The target was UPF0305 protein BZ138_02705, from an unclassified Methanosphaera.

Target sequence: MGMVQVSSNIDLNSLKEILKREADNIYLEELHELSILFNEETRYLPENYKKNYVESVLNNIIIRFKALKNDQKRYTGKLSSKDVQNINVLLAEDEDAKRKHLNLLVVYATYFLKEPIHPLETVLPGPLKIEKKGKYYYCPIKKYHITNDNALCKYCIAKTVEE

Starting binder sequence: MRKLSEKQLKNILKQLRKYLRENGISEDDIDEIMDELERQIELRMEKYPVEEIMYDVAEKESEKLGIEELVPIFGYFIFMTFHEF

Computed backbone of the complex, before any changes:
């Protein structure tokens, strides 16, 4: 069985099995590389906020990989053509292994769990919080990422906080 | 690194002005801060990441204007604007 590419007709449960297979390749060394990445991305934050955020995000990543690996749920529904396009961009081969792993979690969170990329319990810096109001999630950071083509927030189900 | 288009940079600077205002920085101080930032970007962007230039300007202008909170204000803005995950 060769490499499976995501077609417009892919079954969600088949996609989940692809994600589970890819998740088996995450090791302690890659978690260390993620720690380095998140420390770099927070280098201008006050030290206590940086520490709390980085620890929170790494813990959430570990929990989500465990959830994916143990996921026995049967999923129903169909992916739109836009969903398939986004998934193919996220799952495309990348030279950066840690980015590939983050992209895999984004697909799982967005299209299977139906949760924000950063779960509600994430400790954002300062007073910032992701909120759930009814069935919708709201992220106070997302509006700043609209012009950043590399940001993963464009694949996130959370809405911007409007003023 | 050198992926920021002129349009993207213009939008980031517009958002920064708004962010500074929301954080209580006076219009006169915002004008000074943004004038110096735009000058340093023009001089240094070919060699340095914009977020590094922004942080350097925040430190300089914080001392010059006596606005101690300016550095953390810029730090949060940089985090929210430039991180990818």
């Amino acid at each position: 069985m060769g490499m499976v590419q995501v077609s417009s007709n892919i079954d969600l449960n088949s996609l989940k099995e692809i994600l589970k297979r890819e998740a088996d390749n995450i090791y302690l060394e890659e978690l260390h590389e993620l720690s380095i990445l998140f420390n770099e991305e927070t280098r201008y934050l006050p030290e206590n906020y940086k520490k709390n955020y980085v620890e929170s995000v790494l813990n959430n990543i570990i929990i989500r990989f465990k959830a994916l690996k143990n996921d026995q749920k049967r999923y129903t529904g169909k992916l739109s053509s836009k969903d398939v396009q986004n998934i193919n961009v996220l799952l495309a081969e990348d030279e950066d292994a840690k980015r590939k792993h983050l992209n895999l979690l984004v697909v799982y969170a967005t299209y299977f769990l139906k949760e924000p990329i950063h779960p509600l319990e994430t400790v954002l810096p300062g007073p910032l919080k992701i909120e759930k109001k009814g069935k919708y999630y709201y992220c106070p950071i997302k509006k700043y990422h609209i012009t950043n083509d590399n940001a993963l927030c464009k694949y996130c189900i959370a809405k911007t906080v409007e003023e | 690194m050198r992926k920021l288009s002129e349009k993207q940079l213009k939008n980031i600077l517009k958002q920064l002005r708004k962010y500074l205002r929301e954080n209580g920085i006076s219009e006169d101080d915002i004008d000074e801060i943004m004038d110096e930032l735009e000058r340093q970007i023009e001089l240094r962007m070919e060699k340095y990441p914009v977020e590094e230039i922004m942080y350097d300007v925040a430190e300089k202008e914080s001392e010059k204007l006596g606005i101690e909170e300016l550095v953390p204000i810029f730090g949060y803005f940089i985090f929210m604007t430039f991180h990818e995950f």

Every structure and binding outcome here was predicted by computation, and none was measured.

## Design 1: Y76D and E84S

In the starting binder, the first parent sequence, Tyr76 lay against target Leu45, Tyr49 and Pro125. Binder Glu84 formed a salt bridge with target Arg99, sat near like-charged Glu41, and contacted Asn150 and Leu152. The Y76D/E84S variant was predicted to bind worse and was dropped. Ser84 hydrogen-bonded to target Glu41 and Arg99, but Asp76 only grazed Leu45 and Pro125. A charge probably suited that nonpolar patch poorly, although either mutation could have contributed.

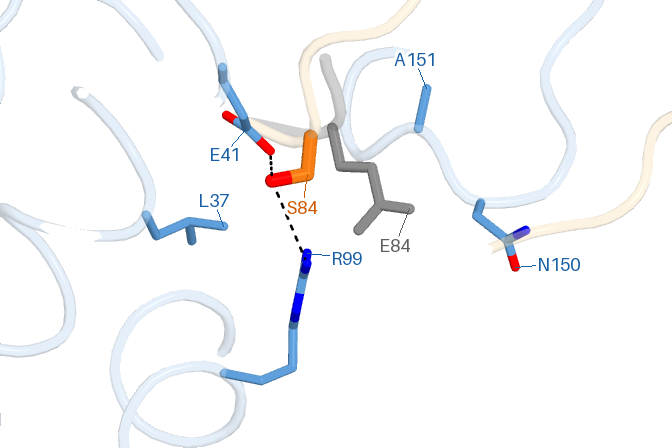
E84S near target Glu41, Arg99 and Asn150, with the old side chain gray, the new one orange and target residues blue. In every panel, a dashed line is a polar contact in that particular model; some don't hold up in repeat predictions, and the text doesn't count them.

## Design 2: M80Q and F85D

Binder Met80 rested on target Leu128, Ile141 and Tyr144, with a backbone hydrogen bond to His145. Binder Phe85 filled a pocket of target Phe38, Val57, Ile61, Leu102, Ile117 and His118. In silico, M80Q with F85D sharply lowered affinity, and the pair was discarded. Gln80 kept the packing but lost the hydrogen bond, Asp85 gave up most of the pocket and approached target Glu41, and helix 1 lost contacts. Charge repulsion and lost hydrophobic burial were likely causes.

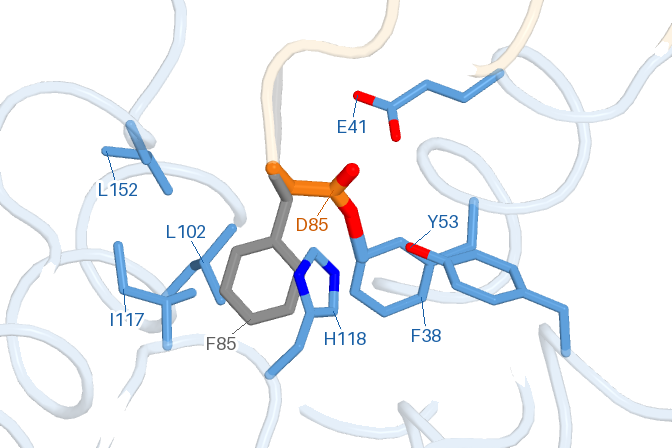
F85D among target Phe38, Glu41, Leu102, Ile117 and His118.

## Design 3: N11D and Y19N

In binder helix 1, Asn11 brushed target Thr147 and Tyr19 leaned on target Tyr144. The predicted effect of N11D and Y19N on binding was neutral, so the parent sequence stayed. Asp11 remained peripheral and Asn19 scarcely reached Tyr144, suggesting that the aromatic contact at position 19 was dispensable.

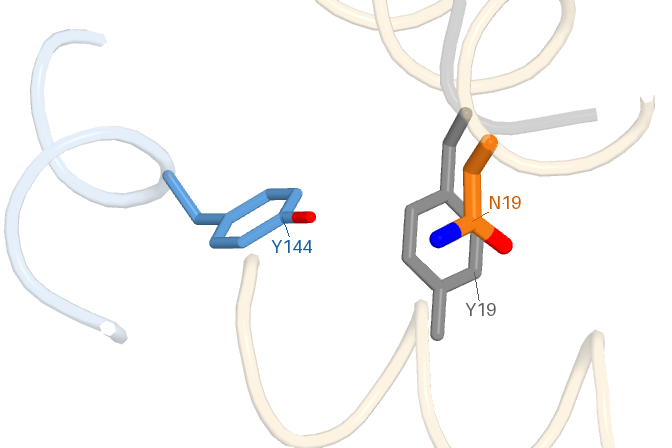
Y19N beside target Tyr144.

## Design 4: G75Y

Gly75, in binder helix 4, made only glancing contact with target Tyr44 and Leu45. For binding to the target, G75Y was predicted to be strongly detrimental, and it was not kept. Tyr75 packed against both residues, so the contacts alone did not explain the loss. A large ring may have crowded a spot where the helix needed to approach closely.

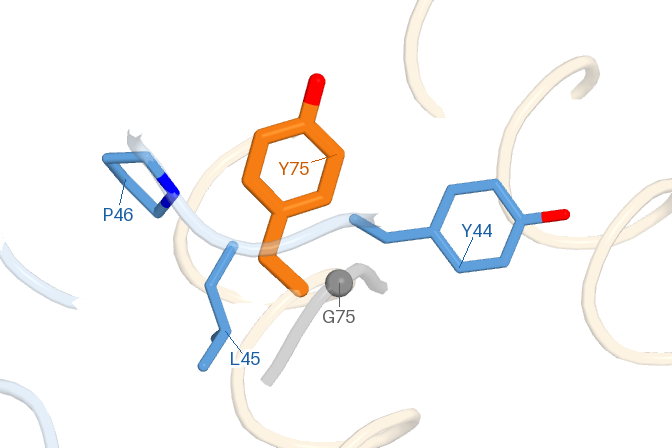
G75Y next to target Tyr44, Leu45 and Pro46.

## Design 5: Q15M and H83S

Binder Gln15 touched target Tyr144 and hydrogen-bonded to the Lys143 backbone. His83, in the binder's terminal loop, lay against target Glu41 and His145 and hydrogen-bonded to the latter. The Q15M/H83S variant was predicted to bind better and became the parent sequence. Met15 lost the hydrogen bond but stayed on Tyr144, while Ser83 kept the Glu41 contact and made a backbone hydrogen bond with target Asn148. A nonpolar partner for the ring or a less crowded loop might have helped, but neither mutation was tested alone.

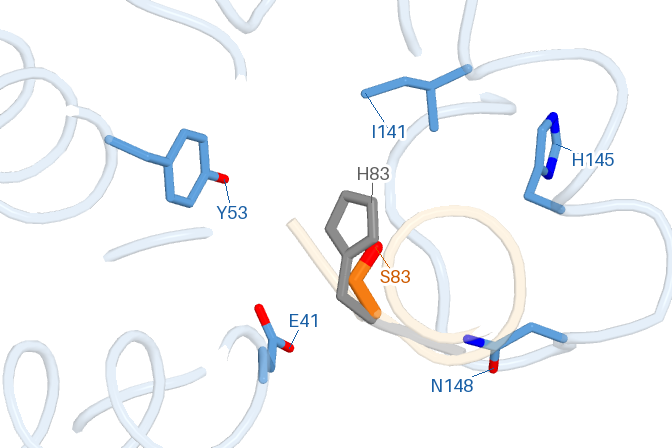
H83S near target Glu41, His145 and Asn148.

## Design 6: I78L and F85I

Binder Ile78 rested on target Tyr44, and binder Phe85 occupied the hydrophobic pocket. I78L with F85I lowered the computed affinity, and neither was retained. Leu78 still met Tyr44. Ile85 touched target Phe38, Ile117 and Leu152 but no longer Val57, Ile61, Leu102 or His118, suggesting that the pocket needed reach as well as hydrophobicity.

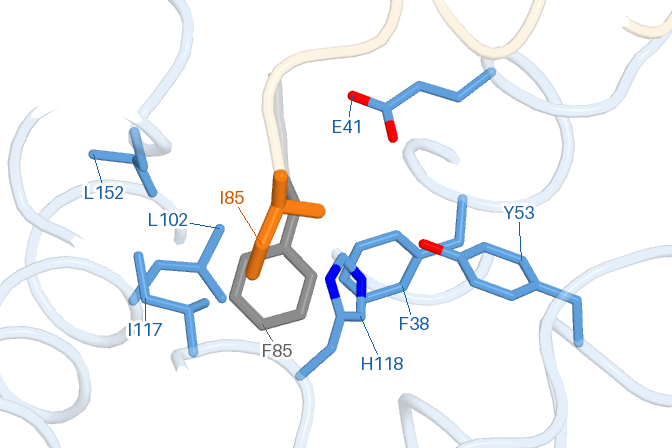
F85I among target Phe38, Leu102, Ile117, His118 and Leu152.

## Design 7: R2D and E84A

Binder Arg2 and Glu84 both contacted target Asn150, and Glu84 also paired with Arg99. The modelled effect of R2D and E84A on binding was neutral, leaving the parent sequence unchanged. Asp2 made little contact. Ala84 lost the salt bridge but preserved the backbone hydrogen bonds to target Glu41 and Leu152. Those bonds may have mattered more, or relief from Glu41 repulsion may have offset the loss.

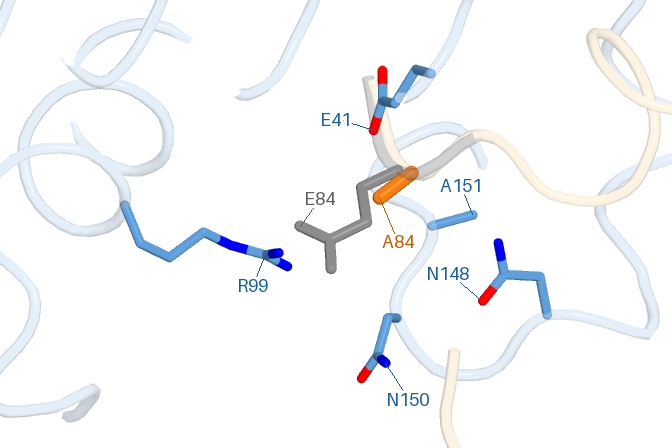
E84A near target Glu41, Arg99 and Asn150.

## Design 8: Y76F

In the current parent sequence, Tyr76 covered target Leu45, Tyr49, Pro125, Gly126 and Pro127. For binding, Y76F was predicted to be beneficial, and it was carried forward. Phe76 kept most of these neighbors, exchanging Pro127 for Pro46, and a salt bridge appeared between binder Lys18 and target Glu163. Removing the hydroxyl probably suited this largely nonpolar surface, where a polar group would shed water for little return.

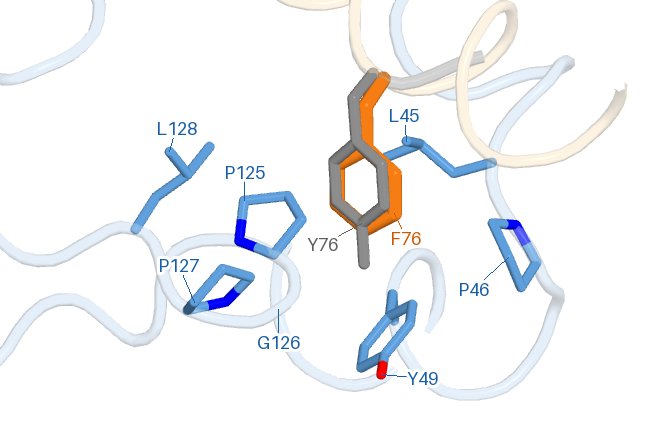
Y76F against target Leu45, Pro46, Tyr49 and Pro125.

## Design 9: F76H and E84L

Binder Phe76 sat on the patch around target Leu45, while binder Glu84 held its salt bridge to Arg99. The F76H/E84L variant was expected to bind worse and was set aside. His76 kept most of the packing, and Leu84 lay against target Arg99 and Leu152 without a charge to pair. The Lys18 salt bridge also disappeared. A more polar ring at position 76 plausibly hurt, though its effect was not isolated.

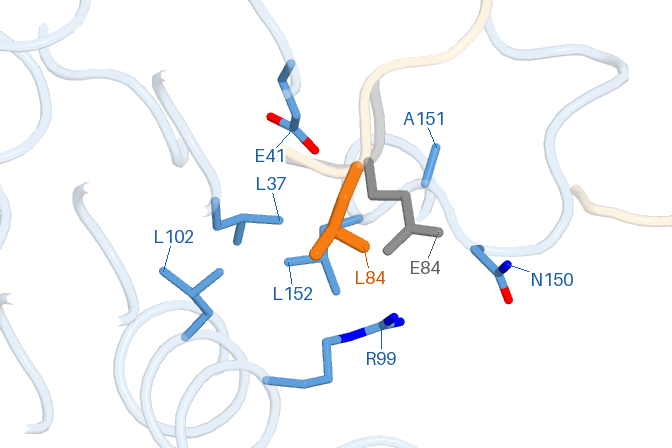
E84L near target Glu41, Arg99 and Leu152.

## Design 10: E51D

Glu51, in binder helix 3, formed a salt bridge with target Arg43 and touched Tyr44. In silico, E51D did not appreciably alter affinity, and it was not adopted. Asp51 preserved both interactions, so the site apparently tolerated either acidic side chain.

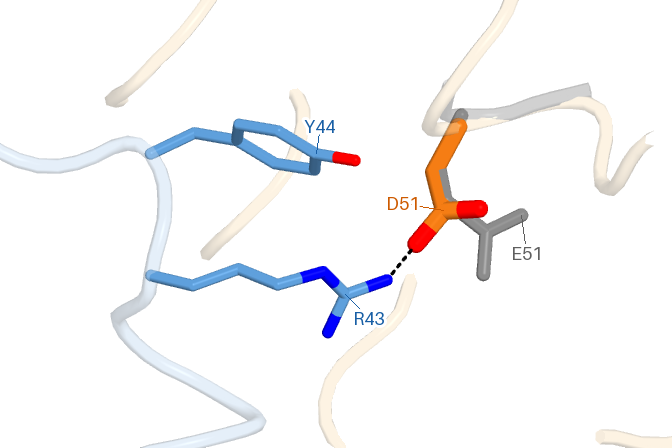
E51D beside target Arg43 and Tyr44.

## Design 11: P72E

Pro72, in binder helix 4, only just reached target Pro46. The predicted effect of P72E on binding was neutral, and the parent sequence stood. Glu72 packed against Pro46, and binder Phe76 gained target Pro127 and Leu128 as neighbors. These added contacts evidently contributed little overall.

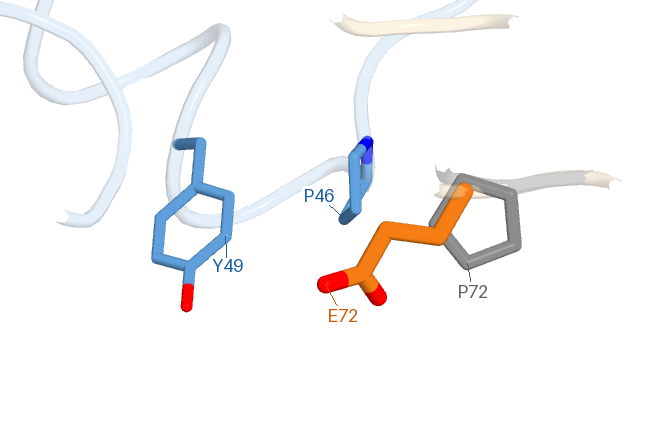
P72E near target Pro46 and Tyr49.

## Design 12: F82S

Binder Phe82 engaged target Asn148 through a backbone hydrogen bond. For binding, F82S was computed to be neutral, and it was left behind. Ser82 made the same bond, which did not appear to need the ring. Elsewhere, binder Thr81 gained contact with target Tyr144, and binder Glu51 lost its salt bridge.

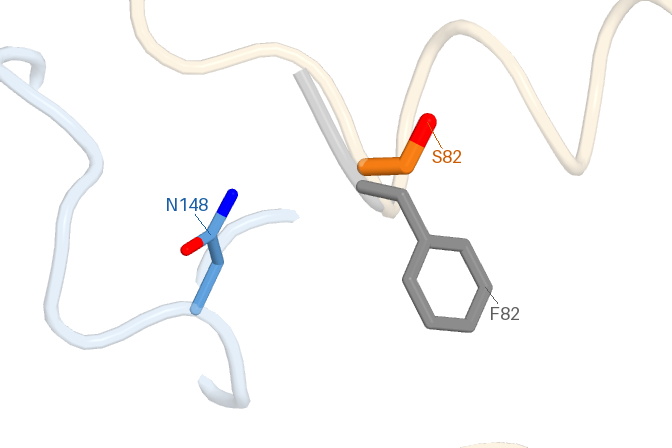
F82S beside target Asn148.

## Design 13: E22Y and S83N

Binder Glu22 lay near like-charged target Glu163. In the parent sequence's model, Ser83 touched target Glu41 and hydrogen-bonded with both His145 and Asn148. The E22Y/S83N variant was predicted to bind worse and was rejected. Tyr22 removed the repulsion but hardly touched Glu163, and binder Lys18 and Tyr19 lost contacts. Asn83 retained only the Asn148 bond, so it may have fitted the loop less well than serine.

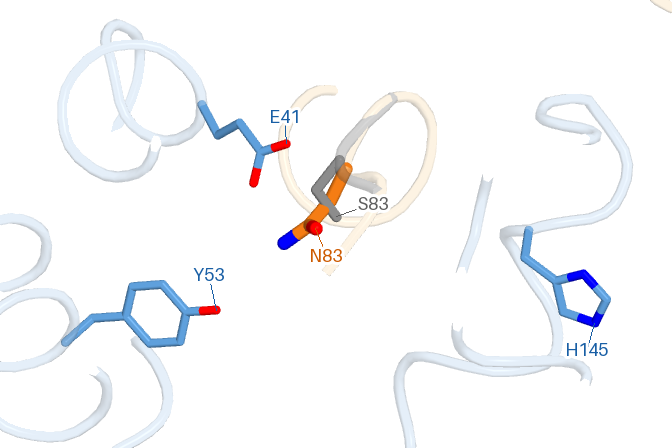
S83N near target Glu41, Tyr53 and His145.

## Design 14: Y19R and F82V

Binder Tyr19 rested on target Tyr144, and the backbone bond at Phe82 reached target Asn148. Y19R with F82V lowered the modelled affinity, and both were dropped. Arg19 hydrogen-bonded to Tyr144 and Val82 kept the backbone bond, but binder Ser83 lost contact with target Glu41. Both positions had tolerated other replacements, and the cause was unclear. Valine's modest helix propensity might have disturbed the end of helix 4.

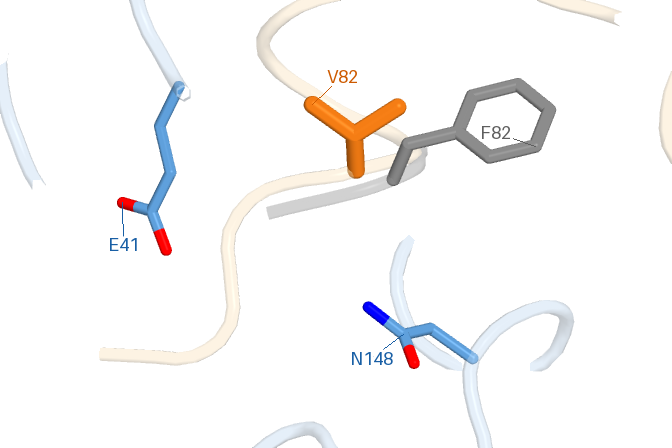
F82V near target Glu41 and Asn148.

## Design 15: E52F and F76I

Binder Glu52 skimmed target Tyr44, while Phe76 spanned target Leu45, Pro46, Tyr49, Pro125 and Gly126. The predicted effect of E52F and F76I on binding was neutral, so the parent sequence was retained. Phe52 stayed marginal, and Ile76 touched only Leu45 and Tyr49. Covering these residues with a nonpolar side chain seemed sufficient, even without a ring.

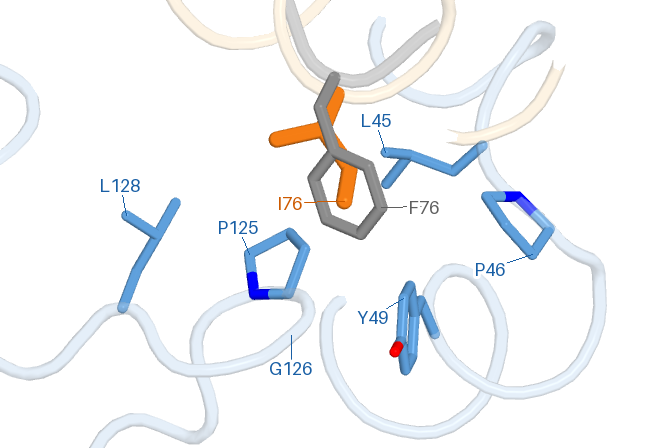
F76I against target Leu45 and Tyr49, with Pro46 and Pro125 nearby.

## Design 16: F82Y

Binder Phe82 still contributed its backbone hydrogen bond with target Asn148. For binding, F82Y was predicted to be neutral, and it was not taken forward. Tyr82 preserved that bond amid scattered gains and losses elsewhere. Like serine, it suggested that this contact depended little on the side chain.

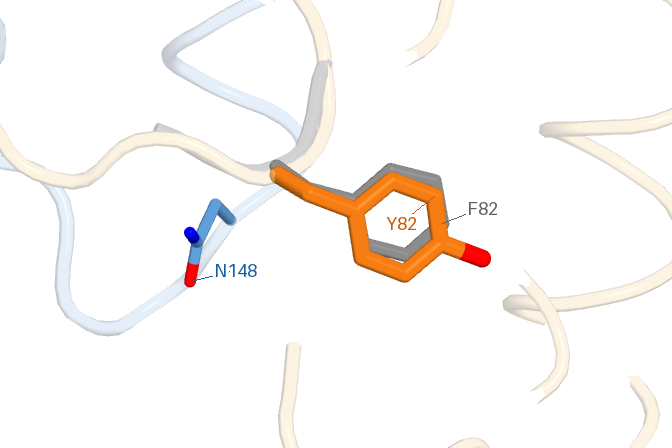
F82Y beside target Asn148.

## Design 17: E52K and Y55L

In binder helix 3, Glu52 lay at the edge of target Tyr44, and Tyr55 packed against it. The E52K/Y55L variant was predicted to bind far worse and was discarded. Lys52 remained marginal and Leu55 still touched Tyr44, so the contacts did not account for the drop. Losing an aromatic pairing, or adding positive charge in the vicinity of target Arg43, could have been responsible.

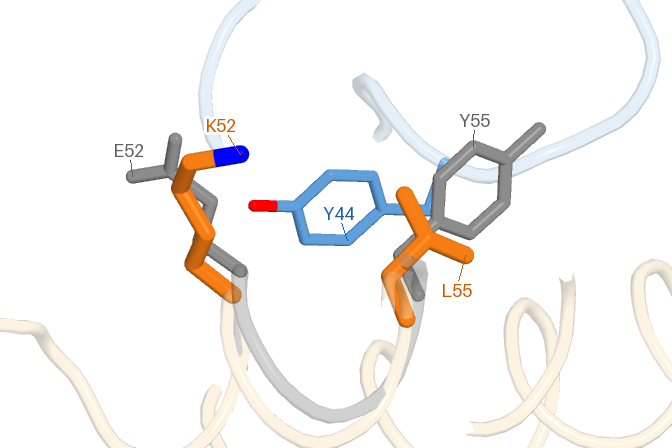
Y55L and E52K beside target Tyr44.

## Design 18: N11I and F76V

In the parent sequence, Asn11 now packed on target Thr147, and Phe76 covered the patch around target Leu45 and Tyr49. In silico, N11I with F76V raised affinity, and both were kept. Ile11 lay against Thr147, Val76 contacted Leu45 and Tyr49, and binder Pro72 settled onto target Pro46. Isoleucine may have suited the threonine's methyl group, and compact valine may have allowed a closer approach, but their contributions were not separated.

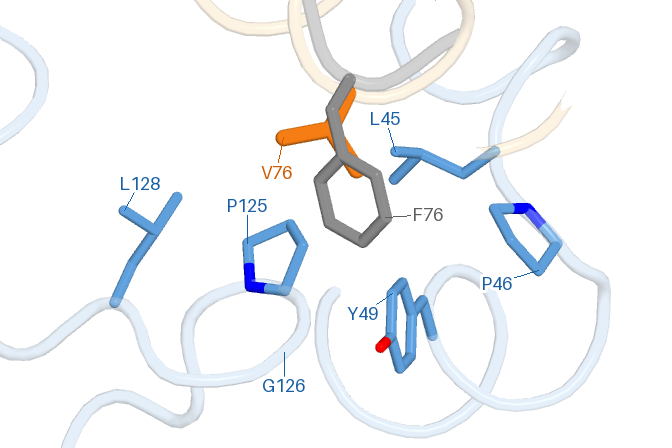
F76V against target Leu45 and Tyr49, with Pro46 nearby.

## The final binder and the target's preferences

Design 18 was the best overall, carrying N11I, Q15M, Y76V and H83S relative to the start. It was predicted to bind far better than the starting binder, with a confidently modelled interface.

Final binder sequence: MRKLSEKQLKIILKMLRKYLRENGISEDDIDEIMDELERQIELRMEKYPVEEIMYDVAEKESEKLGIEELVPIFGVFIFMTFSEF

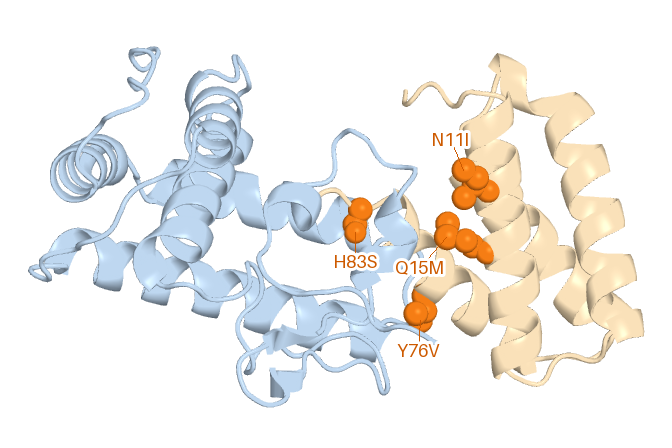
The final complex, with the target pale blue, the binder pale orange and side chains that differ from the start as orange spheres.

The predictions favored a hydrophobic interface built on binder helix 4 and the terminal loop. Phe85 filled the pocket around target Phe38, Val57, Leu102 and Ile117, and designs with a smaller or charged residue there fared worse, though each carried a second mutation. Binder Met80 covered target Leu128, Ile141 and Tyr144, while Phe79, never varied, met Thr42, Leu45, Tyr53 and Pro125. Position 76 favored a nonpolar side chain against target Leu45 and Tyr49, aromatic or not.

Around this core, the best model placed nonpolar binder residues 11 and 15 against target Thr147 and Tyr144, with Tyr55 and Ile78 on target Tyr44. A small serine at position 83 accompanied the backbone hydrogen bonds that tied binder residues 82 to 84 to the target. Individual salt bridges appeared less important.

The predictions argued against bulk at binder position 75, aspartate or histidine at 76, acidic side chains in the Phe85 pocket, and combining lysine at 52 with leucine at 55. They favored side chains matched to the size and polarity of each site over simply adding contacts.